Researcher: The target is a polymerase beta nucleotidyltransferase domain-containing protein from an unclassified Comamonas, possibly just one domain of it.

Target sequence: MWGYARFTELGLLIQVAAQVKTDMTLINIQQLKEIGPEIRAMALTHGCINPRIFGSVASGSNMASSDIDIVIDALPGTSLLAIIRLEAALQERFQLPFQVLTAKSLPIAWRNKALATAVSI

Starting nanobody, numbered sequentially: QVQLQESGGGLVQAGGSLRLSCAASGNTSSILAMGWYRQAPGKEREFVAGIMRDMIKYADSVKGRFTISRDNAKNTVYLQMNSLKPEDTAVYYCAAILRRTGQLYWGQGTQVTVSS

Modelled complex:
Amino acid sequence: MWGYARFTELGLLIQVAAQVKTDMTLINIQQLKEIGPEIRAMALTHGCINPRIFGSVASGSNMASSDIDIVIDALPGTSLLAIIRLEAALQERFQLPFQVLTAKSLPIAWRNKALATAVSI
Amino acid sequence: QVQLQESGGGLVQAGGSLRLSCAASGNTSSILAMGWYRQAPGKEREFVAGIMRDMIKYADSVKGRFTISRDNAKNTVYLQMNSLKPEDTAVYYCAAILRRTGQLYWGQGTQVTVSS
Repeated sequence: MWGYARFTELGLLIQVAAQVKTDMTLINIQQLKEIGPEIRAMALTHGCINPRIFGSVASGSNMASSDIDIVIDALPGTSLLAIIRLEAALQERFQLPFQVLTAKSLPIAWRNKALATAVSI
Repeated sequence: QVQLQESGGGLVQAGGSLRLSCAASGNTSSILAMGWYRQAPGKEREFVAGIMRDMIKYADSVKGRFTISRDNAKNTVYLQMNSLKPEDTAVYYCAAILRRTGQLYWGQGTQVTVSS
């Protein structure tokens, strides 16, 4: 199994049907780096670059129910709709609970620290 | 759209405590960060405390006295204010920032008055 179902009741049922009971493993940063080239390509087609993992997955403190925060830079002219579509596309393609953040949305109080601790993929 | 509703303000003697609540509604899944600002008469609105994912920050003037916490199931943040001083008197505003745009939303504010 190369992706994980969304953390919903239906997503769990689908995963059991495809793989016996082995599959409630926590996603980690190394697994995300393996799909990094595809994430970068998908981001670029939506006008977004420099995907970096932020939050609990980057620090290794995540739980199975945790969202996966991806910080991106939006190229000039990239619409909000494109960013929404990127998030949906990542969720559908990988069956993981991705949430897309923009670097500019990070409050100034935390921006430098958050970006310094984010992990490039 | 996100709507924010504060509660818990009031009159309290110096040294006392209050707990503010801010309930978010609407498009709450898009919220990146929530926090508290305050504005005393004749002064500019200033940052008090904020929470972004697992990161918390306080203004120096409230460290050790105020605690921010979050109940994700209720989309609510709290500000526990202990050891209150007259200089804490202000209108306290809840704020939220959306993850995709950085757009900032404000509540209507709740008055906190600390008598000496």

Modeller: All structures and outcomes here are computed predictions, and no binding has been measured.

Researcher: The first step is M52R+D54R in CDR2. M52 rests against target F54, L106, P107 and W110, while D54 grazes target S56 and S61. Should we consider this a downgrade from the start?

Modeller: Yes, a large predicted downgrade, with no reliable binding pose. Putting a charge in that hydrophobic patch probably costs a lot, though either swap could be responsible.

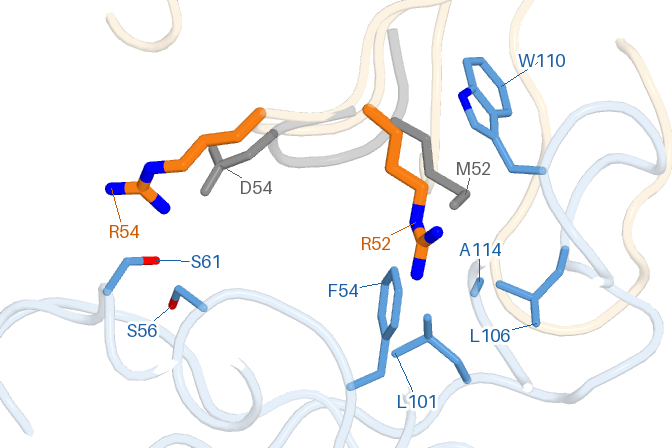
M52R+D54R overlaid on the earlier pose near target F54 and W110, with old side chains gray, new ones orange and target residues blue. Throughout, dashed lines are the polar contacts of just the one model drawn; a bond that most other predictions lack is treated as absent in the text.

Researcher: Next is A33P+R53A+I56D+R100N. A33 and I56 brush target W110. R53 forms a salt bridge with target D69, and R100 with target E87. Is predicted binding up, down or flat?

Modeller: Far down, and the nanobody's placement becomes uncertain. Removing those arginines while adding a proline and an acid leaves several possible causes.

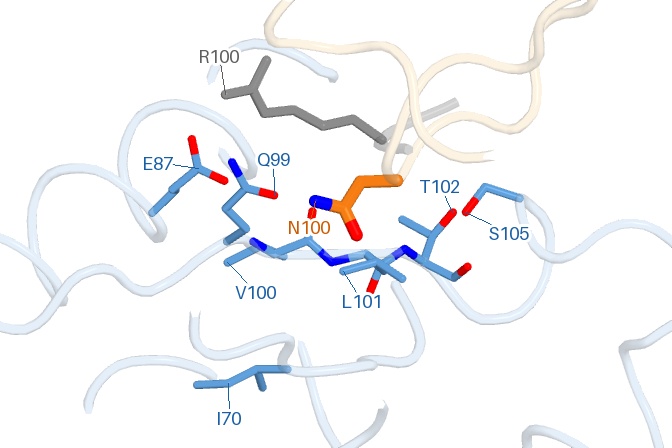
R100N overlaid on the earlier pose near target E87 and T102.

Researcher: Take R53N alone. Besides pairing with target D69, R53 lies against target F54 and hydrogen-bonds to target Q99. What is the predicted effect?

Modeller: Negative. No dependable pose emerges. Asparagine is shorter and neutral, so it likely cannot replace the salt bridge.

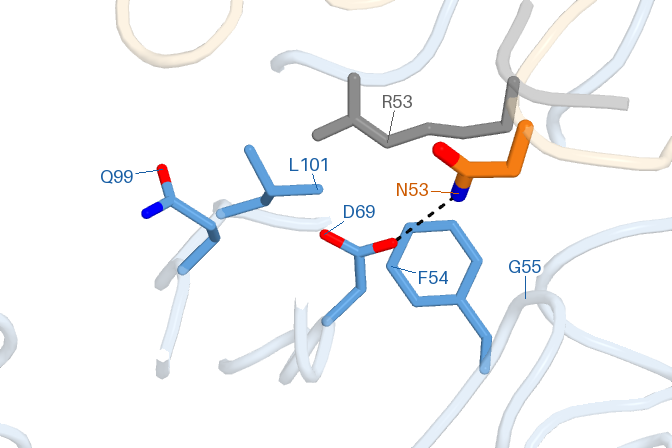
R53N near target F54, D69 and Q99.

Researcher: Now L32I+R100I. L32, in CDR1, contacts target L101, S105 and L106. R100, in CDR3, lies along target L80, I83 and I84 as well as pairing with E87. Would these swaps change binding?

Modeller: Yes, it is predicted to be stronger, making this the current lead. I32 retains only target L101. I100 gives up the salt bridge but still meets target L80 and I83, and its backbone still bonds to target T102. Isoleucine may suit that greasy helix surface, but neither swap is isolated.

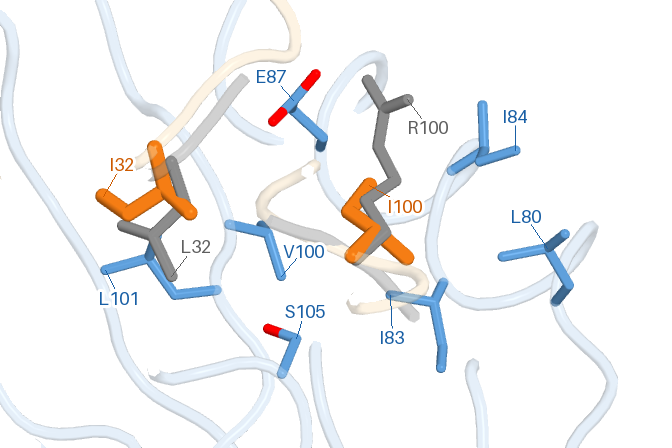
L32I+R100I near target L80, I83 and L101.

Researcher: G50, in CDR2, only skims target W110. Is G50S expected to increase affinity?

Modeller: No, a large decrease is expected, with no trustworthy pose. There may be little room for a side chain here.

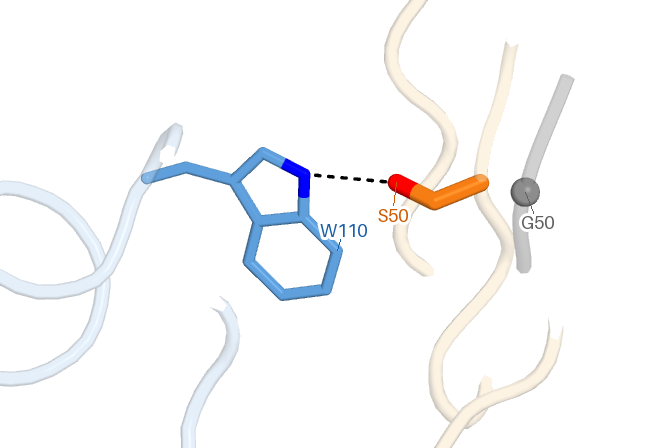
G50S beside target W110.

Researcher: Consider S29K+D54S+R99P+I100W. S29's backbone bonds to target Q99, D54 grazes target S61, and I100 meets target L80 and I83. R99 pairs with target E87 and hydrogen-bonds to target V100, T102 and S105. Is this a downgrade from the current lead?

Modeller: Yes, a severe one in the prediction, which finds no convincing arrangement. Proline lacks both arginine's charge and a backbone NH, so R99P is a plausible culprit among these swaps.

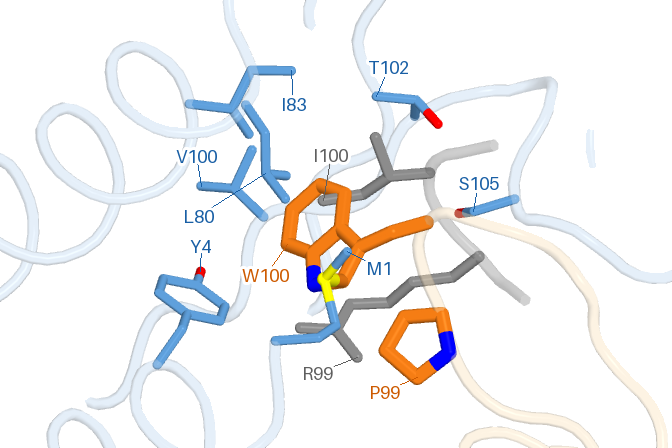
R99P+I100W near target I83, V100 and T102.

Researcher: With D54Y alone, replacing that light touch on target S61, does modelled binding go up, down or stay flat?

Modeller: Sharply down, leaving the pose unresolved. So faint a contact doesn't explain it, although aspartate might help shape CDR2.

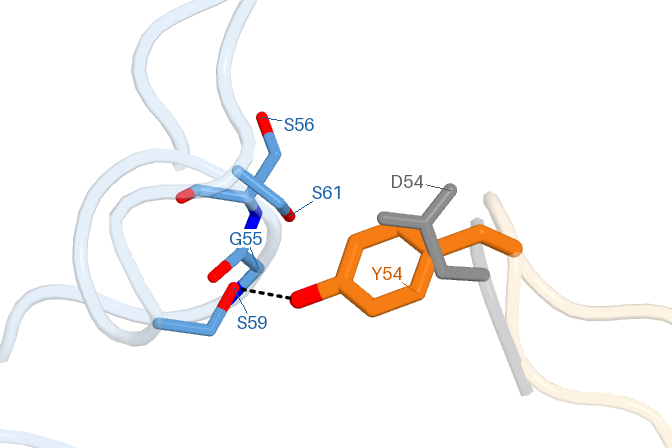
D54Y near target S56 and S61.

Researcher: M55, also in CDR2, leans on target F54, W110 and K113. What is the predicted effect of M55F?

Modeller: Neutral. Phenylalanine keeps those neighbours and adds target A114. The patch seems to accept either hydrophobic side chain, and the current lead keeps M55.

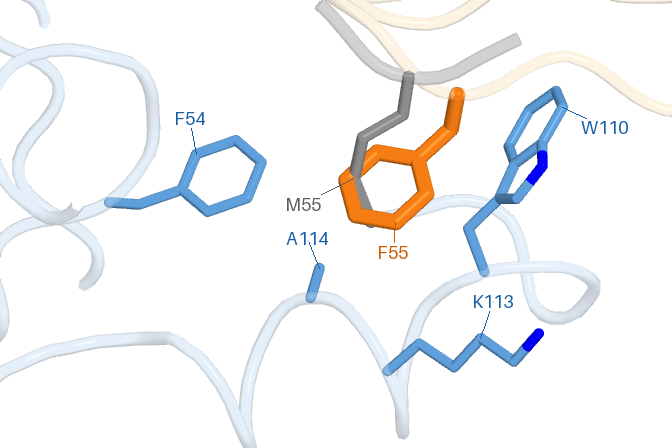
M55F near target F54, W110, K113 and A114.

Researcher: K57 lies across target A109 and W110. Would K57Y bind any differently?

Modeller: Yes, much more weakly by prediction, with no well-defined pose. A rigid ring may fit poorly where lysine's flexible chain lies.

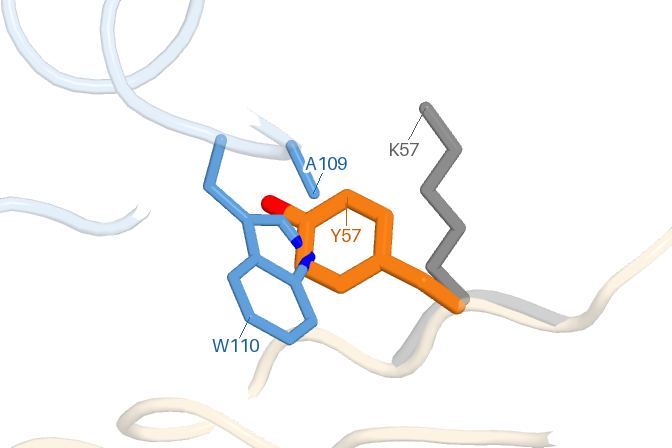
K57Y overlaid on the earlier pose beside target A109 and W110.

Researcher: I97, in CDR3, sits against target P107. Is I97R expected to raise affinity?

Modeller: Yes, an increase is expected, and this becomes the current lead. Arginine keeps the P107 contact and hydrogen-bonds to the backbone of target S105. That bond apparently outweighs the like charge of target R111 nearby.

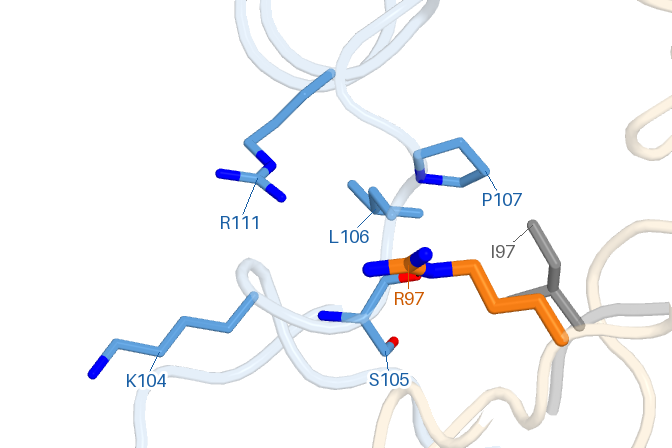
I97R near target S105, P107 and R111.

Researcher: Then comes S29F+I51P+R53Q+I100G. S29 brushes target Q99, I51 brushes target W110, R53 pairs with target D69, and I100 touches target I83. Does this count as a downgrade?

Modeller: Yes, a steep predicted downgrade, without a credible pose. Losing R53's charge fits the R53N result, but the proline, glycine or phenylalanine could also contribute.

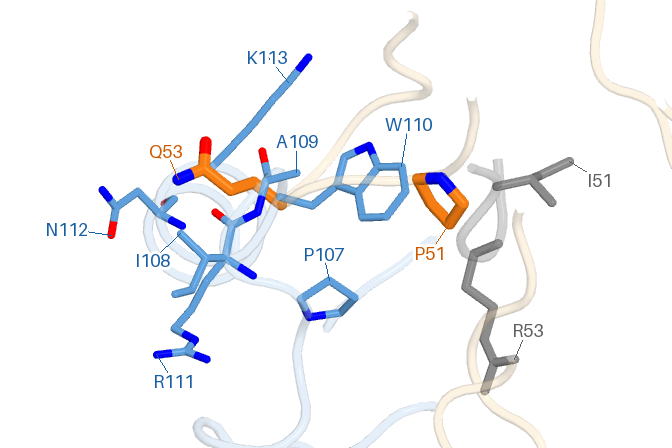
I51P+R53Q overlaid on the earlier pose near target P107 and W110.

Researcher: What about S29R+R97Q+R99L+I100T? S29 is barely in reach of target Q99, R97 bonds to target S105, R99 pairs with target E87, and I100 meets target I83. Up, down or flat?

Modeller: Far down in the prediction, and the pose is in doubt. Leucine cannot reproduce R99's polar side-chain contacts, though the blame may be shared.

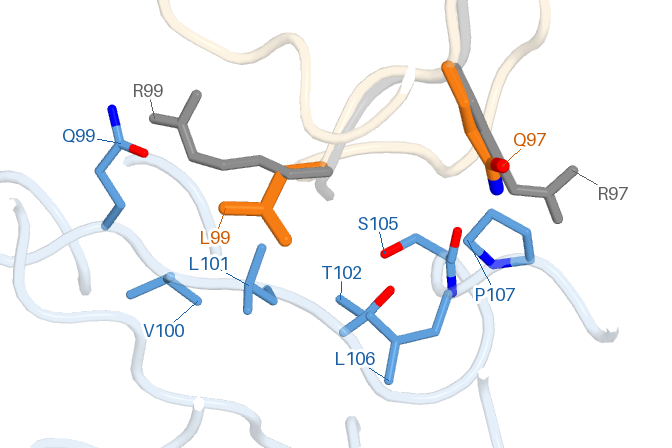
R97Q+R99L overlaid on the earlier pose near target V100, S105 and P107.

Researcher: G50S returns, now on the lead carrying R97, where G50 still skims target W110. Its predicted effect?

Modeller: Negative, though less drastic than before. This time a pose holds, with serine only grazing W110. The contacts don't explain the loss, but both backgrounds favor glycine.

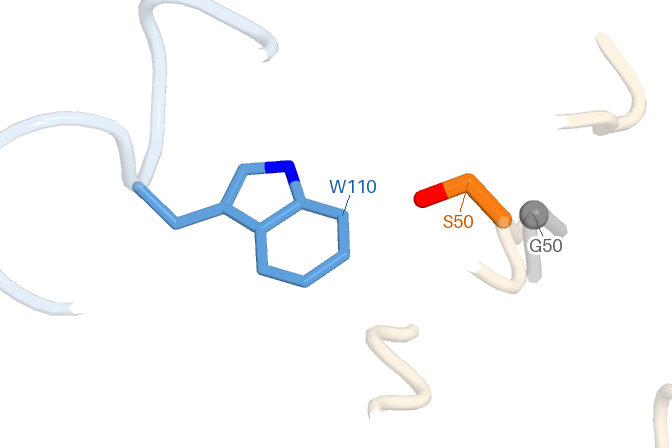
G50S next to target W110.

Researcher: R99N comes alone. R99 pairs with target E87, rests on target Q99 and L101, and bonds to the backbone of target V100. Would binding differ?

Modeller: Yes, it is predicted to be far weaker, with no clear placement. This isolates position 99 and suggests that arginine's reach and charge matter, since asparagine offers neither.

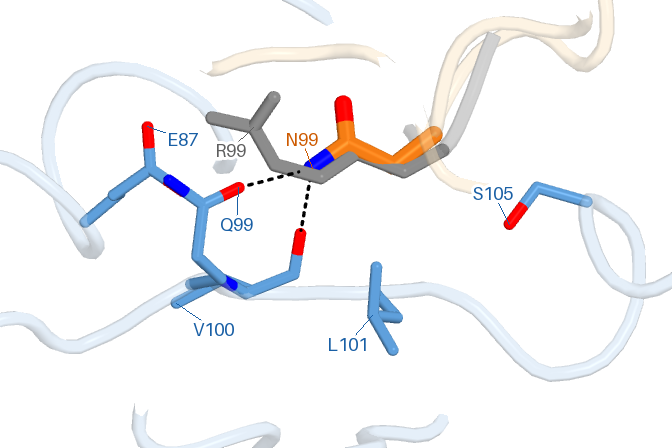
R99N near target E87, V100 and L101.

Researcher: The nanobody's T101 touches target L80. Is an affinity gain expected from T101S?

Modeller: Yes, a gain is expected, and the current lead takes on S101. Serine keeps the L80 contact, while the nanobody's A33 now settles against target P107. Dropping a methyl group may let the loops seat differently.

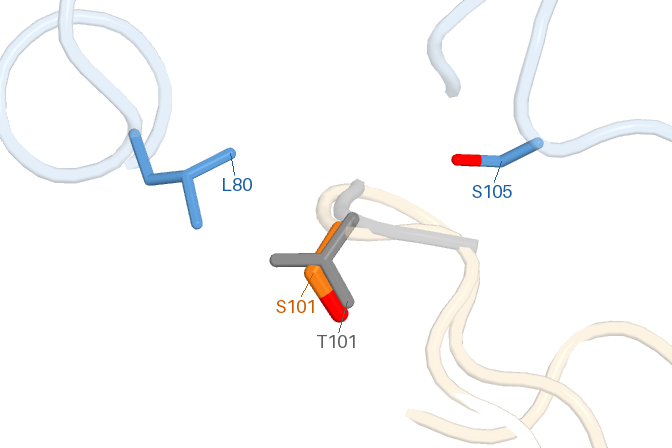
T101S near target L80 and S105.

Researcher: Next is S29I+I32L+M52L+L104T. S29 grazes target Q99, I32 contacts target L101, and M52 meets target F54, L106, P107 and W110. The nanobody's L104 has no consistent target contact. Should we call it a downgrade?

Modeller: No, a predicted upgrade, and all these swaps enter the current lead. L32 regains target S105 and L106, L52 keeps methionine's partners, I29 still grazes target Q99, and T104 makes no stable contact. R97 now bonds to the backbones of target K104 and S105, while A33 leaves target P107. Better hydrophobic fit is plausible, but no single swap can take the credit.

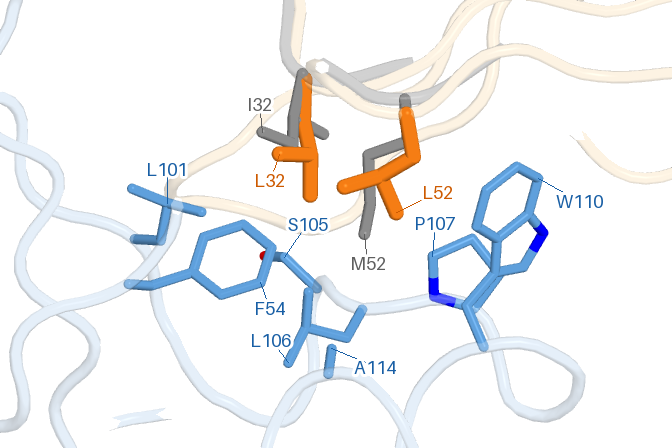
I32L+M52L near target F54, L101, L106 and W110.

Researcher: R97T replaces the arginine that bonds to target K104 and S105 and rests on target P107. Is predicted binding up, down or flat?

Modeller: Down, so R97 stays. Threonine only brushes target S105 and P107, and L52 also loses P107. Like the original isoleucine, threonine seems too short to reach the backbone that arginine bonds to.

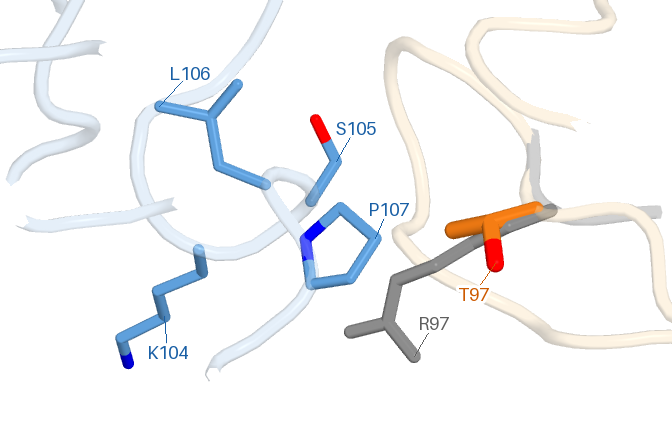
R97T near target K104, S105 and P107.

Researcher: Which design is best overall?

Modeller: The one carrying S29I+M52L+I97R+R100I+T101S+L104T, with position 32 back to leucine. It is predicted to bind far better than the start, and its modelled interface is confident.

Final sequence: QVQLQESGGGLVQAGGSLRLSCAASGNTISILAMGWYRQAPGKEREFVAGILRDMIKYADSVKGRFTISRDNAKNTVYLQMNSLKPEDTAVYYCAARLRISGQTYWGQGTQVTVSS

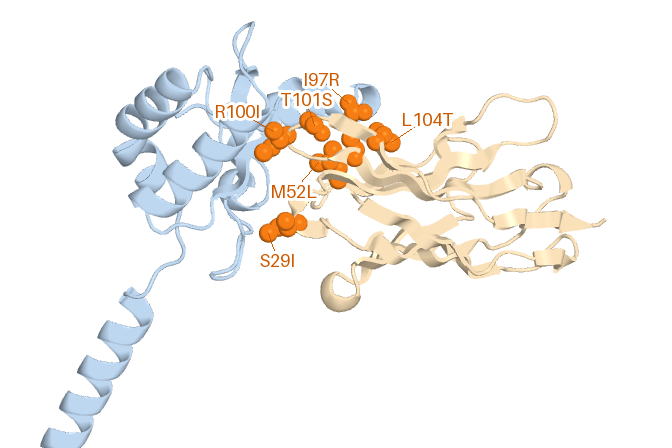
The final complex, with the target pale blue, the nanobody pale orange and side chains that differ from the start as orange spheres.

Researcher: What does this target want from a binder?

Modeller: The predictions favor arginine at nanobody positions 53 and 99, pairing with target D69 and E87, and at 97, reaching the backbone of target K104 and S105. CDR3's own backbone bonds to target T102 and S105.

Around these, they favor hydrophobic side chains: L32 against target L101 and L106, L52 and either methionine or phenylalanine at 55 against target F54 and W110, and I100 along target L80, I83 and I84. Support for L32, L52 and I100 comes only from combined swaps. Small residues are preferred at 50 and 101, glycine and serine respectively.

The predictions argue against shortening and neutralizing those arginines, or putting tyrosine in place of D54 or K57. More tentatively, they discourage charge at 52 and prolines in the binding loops.